# Side-chain substitutions in a minibinder against YgiN

The target is the quinol monooxygenase YgiN from Actinomycetes, possibly a single domain of it: MTVDRGQWTLLEAQPGKGDVLAEFLRECHGLAASETGTVAWLALRLSETTFGLLATFQGEPARRVHLAGAIPAGIAHAAGELLAGEPDSRPVDILGAT

The starting binder is a helical protein of 81 residues: SEEEEEEEVRRFLREVRRGRASRREITETFKRFLSNLALALALFREYRRLAESGGASPEELEDMKRSIAAAYRELEEEEER

Predicted complex (target, then binder):
């Protein structure tokens, strides 16, 4: 039961699109909340237009399943309408989680 | 309007749950929904509503997630061509 993998994503909304992106991410949480293998999925609003996503997993296979799923695909598809650029997404190791 | 998108999504999902839509029809309709932001949000809201209310079984909810993922994959492939 070791949460040791994560995915960190930075999203920058187009000017004026911060609230729409926030709503989109709020609805993504509904899908994430029932996603087996994703232990935590956090959508963070860092500023009016800058957002962070942290998803955490028990091991690499669960991370890979999440990355092939609806949430990353939806964010990538929304980039042209809502984001100022491509999402900046990277895997991370989780050094401690409670 | 938001209400119109939600009604359209609910209507199609009722047909799916009644067994009246083929796998191909589900994928094609979800691709259409997901290509339009308002319809995509309506689909996500309906998923959340069903999950929170207990209105769909775990198997139905998982199938919806797989169908959304499959639809996005096909959209991505089509855009790369």

The site lies mainly on two helical stretches of the target. One runs from V20 to S34, mixing greasy F24 and L31 with acidic E23 and E27. The other runs from A68 to L82, with several alanines and glycines ahead of H77. The binder faces them with its third and fourth helices.

All structures and shifts in binding described here come from computation, and no experiment has confirmed them. Each candidate is compared with the parent sequence, the best design up to that point. Substitutions are always in the binder.

## L34->F, L37->W and R48->I

In the starting binder, L34 grazes target H77, and L37 rests against target F24, E81 and L82. R48 forms a salt bridge with target E27 and lies over G30.

Predicted affinity decreases sharply, and the candidate has no reliable placement on the target. Added bulk or the lost charge could be responsible, but the three substitutions cannot be separated.

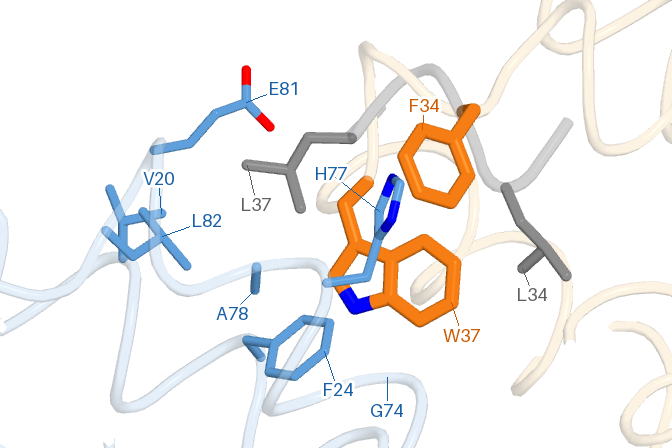
L37->W and L34->F, laid onto the parent's pose near target F24, H77, E81 and L82, with old side chains gray, new ones orange and target residues blue. Dashes in these pictures mark polar contacts in a single prediction; the discussion ignores those that don't recur across predictions.

## F44->W

Binder F44, in the third helix, presses against target F24, E27 and L31.

With tryptophan here, predicted affinity decreases, and the binding geometry becomes uncertain. Both residues are aromatic, so the likely problem is shape: a space that suits one ring may not accommodate two fused rings.

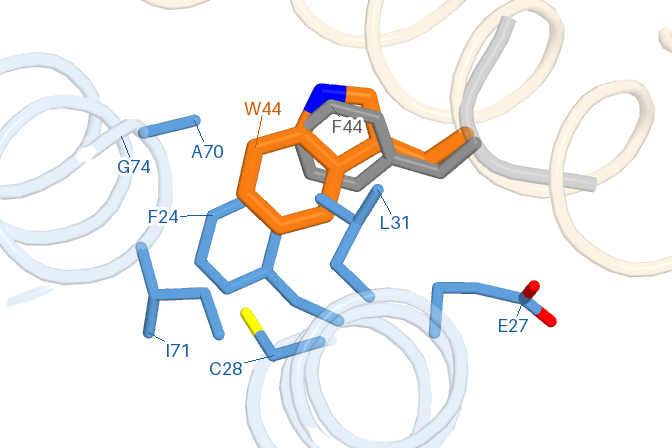
F44->W with target F24, E27, C28 and L31.

## R45->H, Y47->R and A69->L

Binder R45 pairs with target E23 and E27. Y47 covers target G30 and L31 and hydrogen-bonds to S34, while binder A69 meets target G69.

The combination decreases predicted affinity and yields no trustworthy complex. Histidine is shorter than arginine and mostly uncharged, so weaker pairing with the glutamates is one possible cause among several.

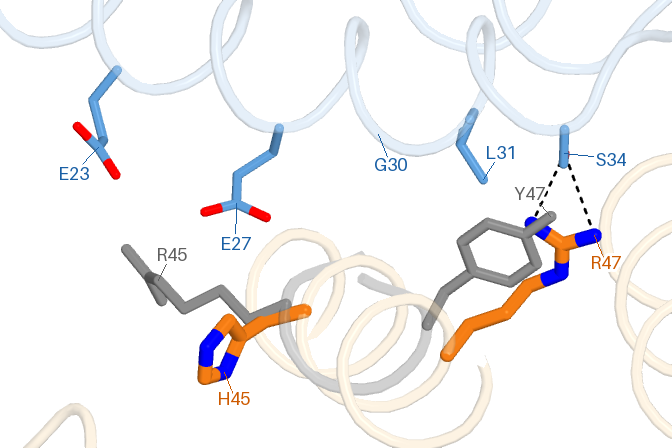
Y47->R and R45->H with target E23, E27, G30, L31 and S34.

## L37->N, Y47->W and Y72->F

Binder L37 contacts target F24, E81 and L82, and Y47 contacts G30, L31 and S34. On the fourth helix, Y72 lies across target A73, G74 and H77.

A large decrease in predicted affinity follows, with no dependable pose. Polar asparagine may suit the greasy neighbors of position 37 poorly, though this candidate cannot assign blame to any one substitution.

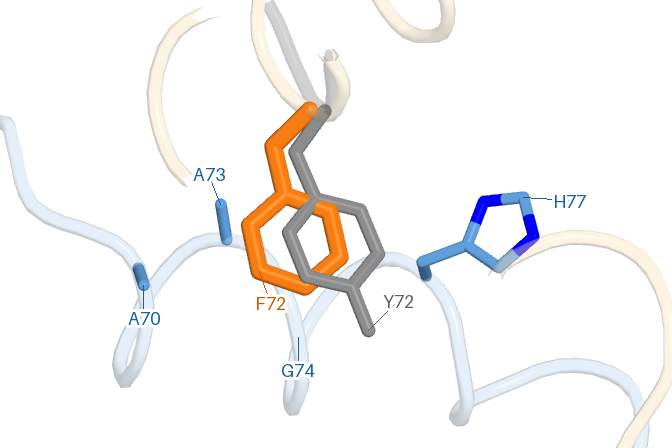
Y72->F, laid onto the parent's pose beside target A70, A73, G74 and H77.

## L41->R

Binder L41, in the third helix, touches both the ring of target F24 and the side chain of E27.

Predicted affinity increases greatly, and this candidate becomes the parent sequence. R41 keeps both contacts and adds a salt bridge to E27. Arginine probably suits this mixed surface because its hydrocarbon stem can lie against the ring while its charged tip reaches the acid.

Neighboring binder residues adjust. F44 gains target C28, and R48 trades its E27 salt bridge for a hydrogen bond to the backbone of target R26. L37 loses target F24, and R45 loses its bridge to E23.

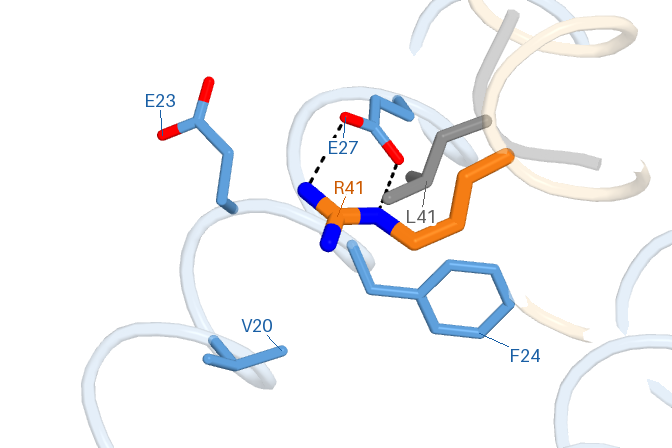
L41->R with target V20, E23, F24 and E27.

## Y72->M

The ring of binder Y72 spans target A73, G74 and H77.

Methionine decreases predicted affinity. It keeps target G74 but exchanges A73 and H77 for A70 and I71. Elsewhere, binder I68 moves from target A70 to L31, L37 regains F24, and R48 leaves G30. A flat ring probably covers this shallow stretch of helix better than a flexible chain does.

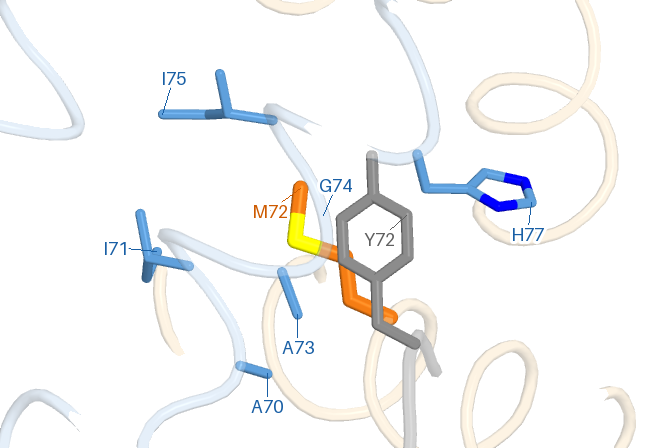
Y72->M with target A70, I71, A73, G74 and H77.

## F44->V, R45->S and A69->L

Binder F44 now contacts target F24, E27, C28 and L31. R45 bridges to E27, and binder A69 only brushes target G69 and A70.

Here predicted affinity decreases steeply, and the model cannot place the binder with confidence. Valine would fill less space than the ring and serine cannot form a salt bridge, so two interactions may be lost together.

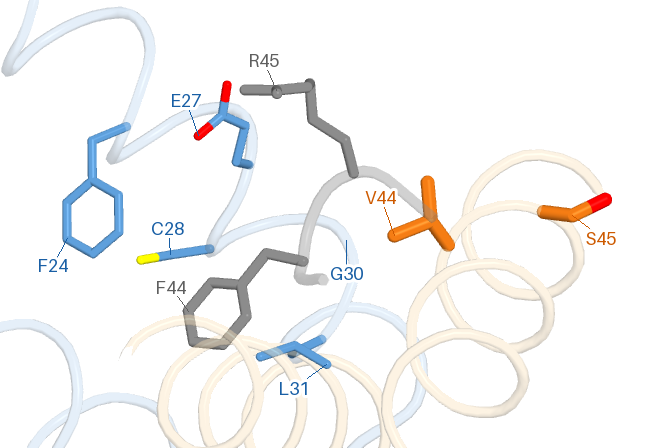
F44->V and R45->S, laid onto the parent's pose near target F24, E27, C28 and L31.

## Y47->E

Binder Y47 lies over target G30 and L31, with a hydrogen bond to S34.

This substitution alone causes a large decrease in predicted affinity. E47 retains only target L31, and binder R48 also loses G30. The likely cost is replacing a ring with a negative charge, which is expensive to bury against leucine and may be repelled by the acidic target surface.

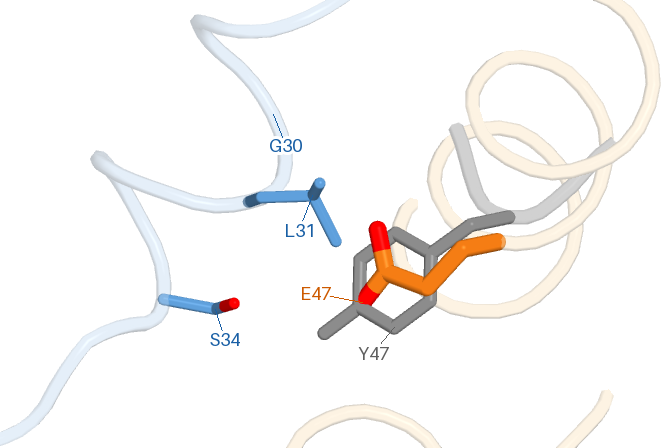
Y47->E with target G30, L31 and S34.

## L37->P

In the current parent, binder L37 nestles against target A78, E81 and L82.

Predicted affinity decreases heavily, and no convincing pose remains. Proline lacks the backbone NH that a helix uses for hydrogen bonding, so it probably distorts the third helix as well as removing leucine's reach.

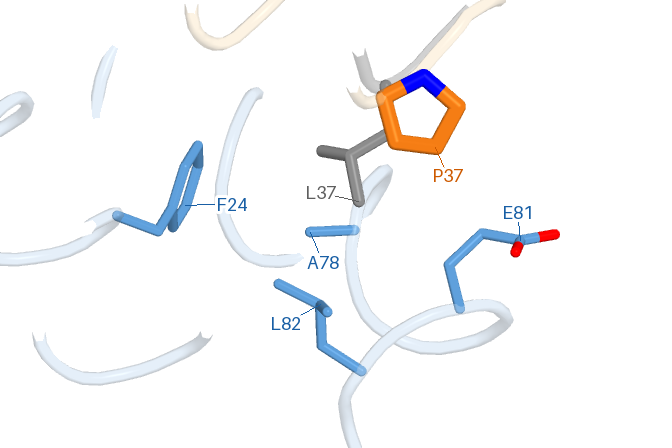
L37->P with target F24, A78, E81 and L82.

## R41->M, Y47->T and I68->Q

Binder R41 touches target F24 and pairs with E27. Y47 meets target G30, L31 and S34, and I68 leans on target A70.

The result is a large decrease in predicted affinity, with the binder's placement unresolved. Methionine cannot make the salt bridge gained at position 41, which plausibly contributes, though the other two substitutions may also matter.

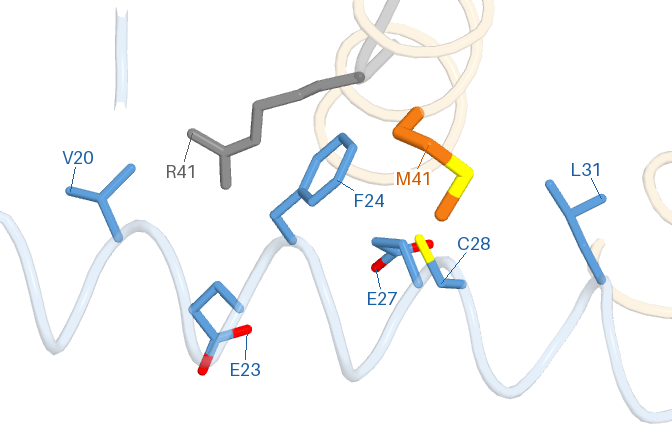
R41->M with target E23, F24 and E27.

## L37->K, Y47->S and K65->M

Binder L37 contacts target A78, E81 and L82, and Y47 contacts G30, L31 and S34. K65, on the fourth helix, hydrogen-bonds to both the backbone and side chain of target S34.

Predicted affinity decreases by a wide margin, and no reliable complex emerges. Methionine cannot donate lysine's hydrogen bonds, and the other substitutions reduce nonpolar surface, so the loss may be shared.

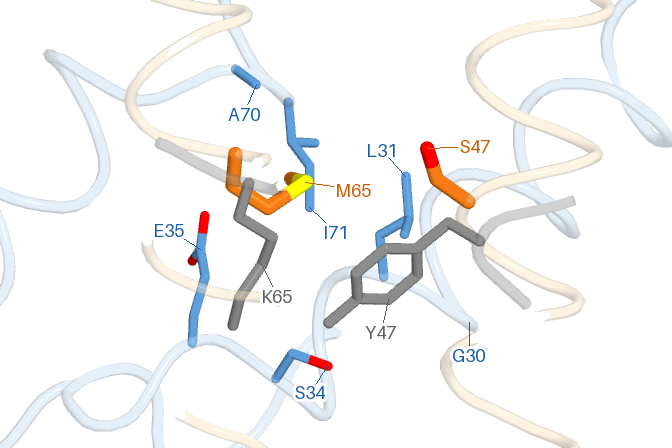
K65->M and Y47->S with target G30, L31, S34 and E35.

## A40->M, Y47->H and Y72->F

Binder A40 makes no lasting contact with the target. Y47 touches target G30, L31 and S34, and Y72 covers A73, G74 and H77.

Together these increase predicted affinity, and all three enter the parent sequence. M40 reaches target F24, G74 and H77, spanning both helical stretches. H47 keeps only L31, while F72 preserves all of tyrosine's contacts. Filling empty space at position 40 is a plausible explanation, but no candidate isolates it.

Y72->F also appeared in an earlier candidate that fared poorly, a reminder that a group's outcome need not describe each member.

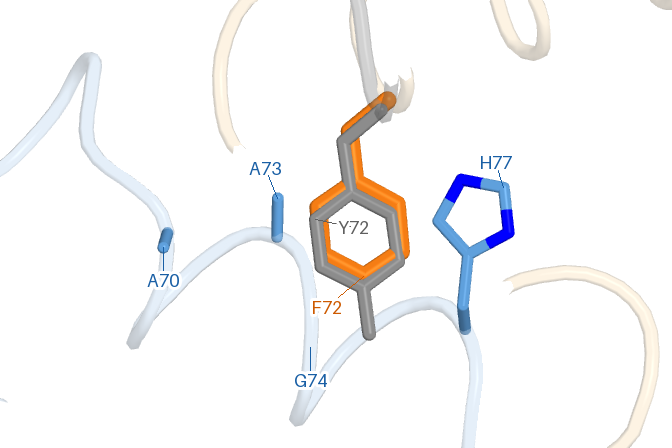
Y72->F with target A70, A73, G74 and H77.

## R48->P

Binder R48 hydrogen-bonds to the backbone of target R26 and lies along E27 and G30.

Proline brings a steep decrease in predicted affinity and leaves the pose in doubt. It cannot supply the hydrogen bond and probably disrupts the third helix, so the result says little about whether arginine itself is needed.

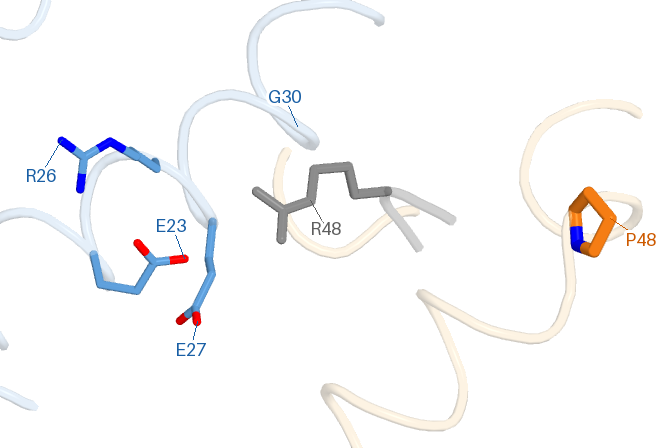
R48->P, laid onto the parent's pose near target E23, R26, E27 and G30.

## R41->K, I68->D and F72->L

Binder R41 engages target F24 and E27, I68 touches A70, and F72 lies on A73, G74 and H77.

Predicted affinity decreases, and the binder adopts a different pose. Neither K41 nor L72 holds a persistent target contact, while D68 forms a salt bridge with target R64. That new pair evidently does not make up for what is lost. Because the whole binder moves, this is no clean comparison of lysine with arginine.

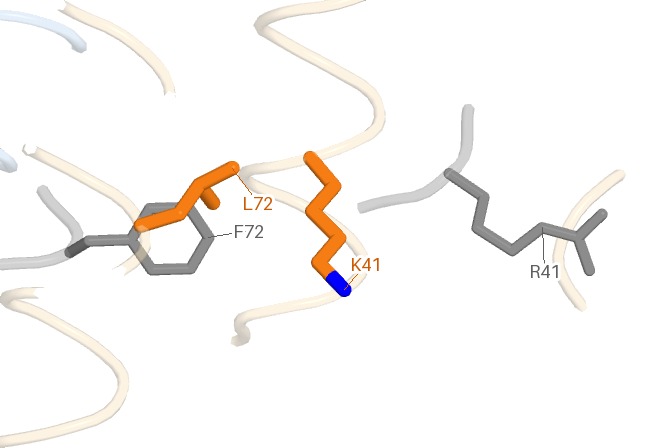
F72->L and R41->K, with the old binder laid onto the new pose and no target residue near enough to draw.

## R45->F

Binder R45 rests against target E27 and forms a salt bridge with it.

The decrease in predicted affinity is large. F45 still touches E27 but cannot pair with its charge. Binder R48 also loses E27, although F44 gains target G74. Charge complementarity seems to matter more here than contact alone.

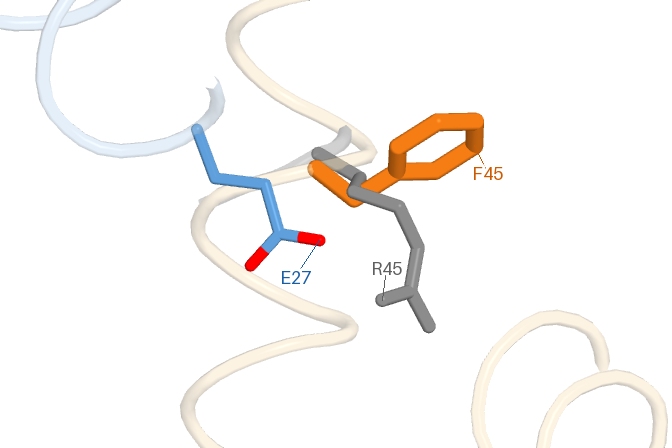
R45->F with target E27.

## K65->R

Binder K65 now touches target L31 as well as hydrogen-bonding to the backbone and side chain of S34.

Arginine increases predicted affinity and is carried into the parent sequence. R65 keeps L31 and the backbone hydrogen bond, and lies against S34 instead of bonding to its side chain. Its broad, flat tip may fit this helix end better, though the contacts differ too little to explain the gain firmly.

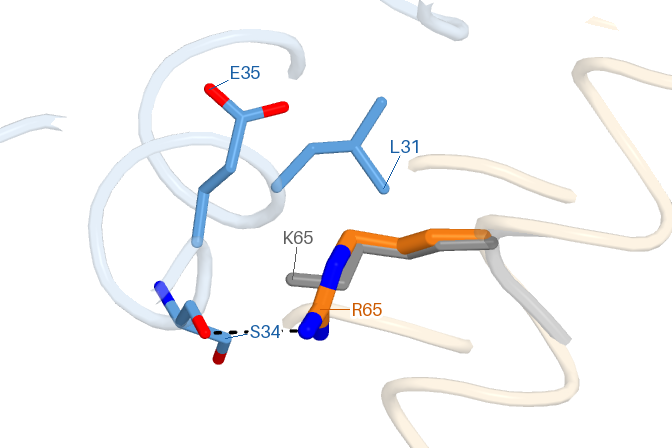
K65->R with target L31, S34 and E35.

## L37->P, R41->I and H47->F

Binder L37 meets target A78, E81 and L82, and R41 engages F24 and E27. In this parent, H47 touches target L31 and hydrogen-bonds to the backbone of G30.

Predicted affinity decreases markedly, with no credible placement. L37->P was very costly alone and may suffice to explain this, although the other substitutions also remove a salt bridge and a hydrogen bond.

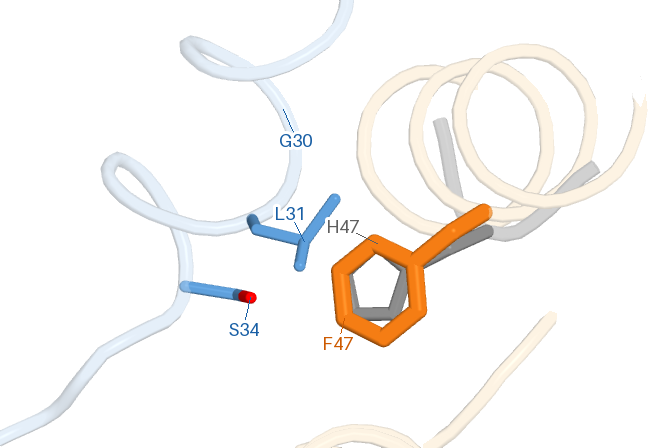
H47->F with target G30, L31 and S34.

## L37->I, H47->F and F72->Y

Binder L37 contacts target A78, E81 and L82. H47 touches L31 and bonds to the G30 backbone, and F72 covers A73, G74 and H77.

Despite the conservative chemistry, predicted affinity decreases greatly. I37 retains only target E81, and F47 touches G30 and L31 without a hydrogen bond. Y72 keeps the same neighbors. Elsewhere, binder M40 loses target G74 and L75 loses H77, while F44 gains G74 and R65 bonds to the L31 backbone. The losses at positions 37 and 47 are the likelier causes, though neither is isolated.

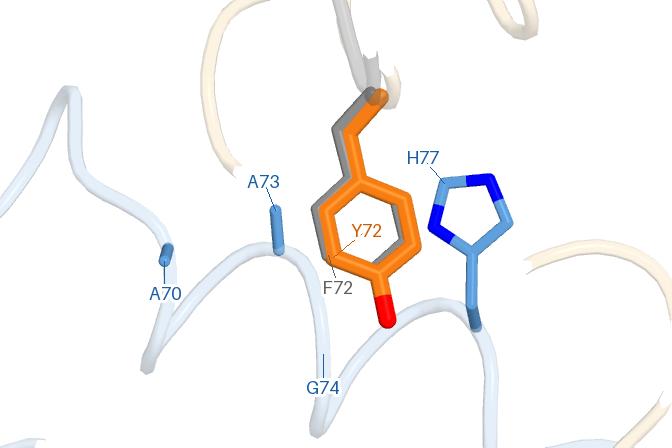
F72->Y with target A70, A73, G74 and H77.

## The resulting design

The best design overall carries A40->M, L41->R, Y47->H, K65->R and Y72->F: SEEEEEEEVRRFLREVRRGRASRREITETFKRFLSNLALMRALFREHRRLAESGGASPEELEDMRRSIAAAFRELEEEEER

Its predicted affinity is far higher than that of the starting binder, and its interface is modelled with confidence.

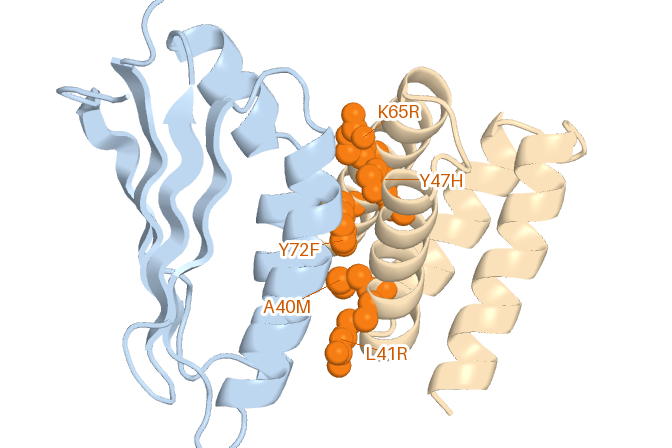
The whole final complex, with the target pale blue, the binder pale orange and side chains that differ from the start as orange spheres.

## What the target wants from a binder

The predictions favor positive charge around target E27, supplied by arginines at binder positions 41 and 45. Beside them, they favor phenylalanine at 44 against target F24, C28 and L31. Leucine at 37 contacts target A78, E81 and L82, and every candidate replacing it fares worse, though only proline is tested alone. Methionine at 40 reaches target F24 and G74, but its benefit is seen only in combination.

Along target R26 to S34, the favored side chains can both cover the surface and donate hydrogen bonds: histidine or tyrosine at binder position 47, and arginine at 48 and 65. Position 72 appears to need an aromatic ring over target A73, G74 and H77, with binder I68, A69 and L75 adding contacts nearby.

The predictions disfavor proline in the third helix, tryptophan at 44, glutamate at 47, methionine at 72, and giving up the salt bridges to target E27.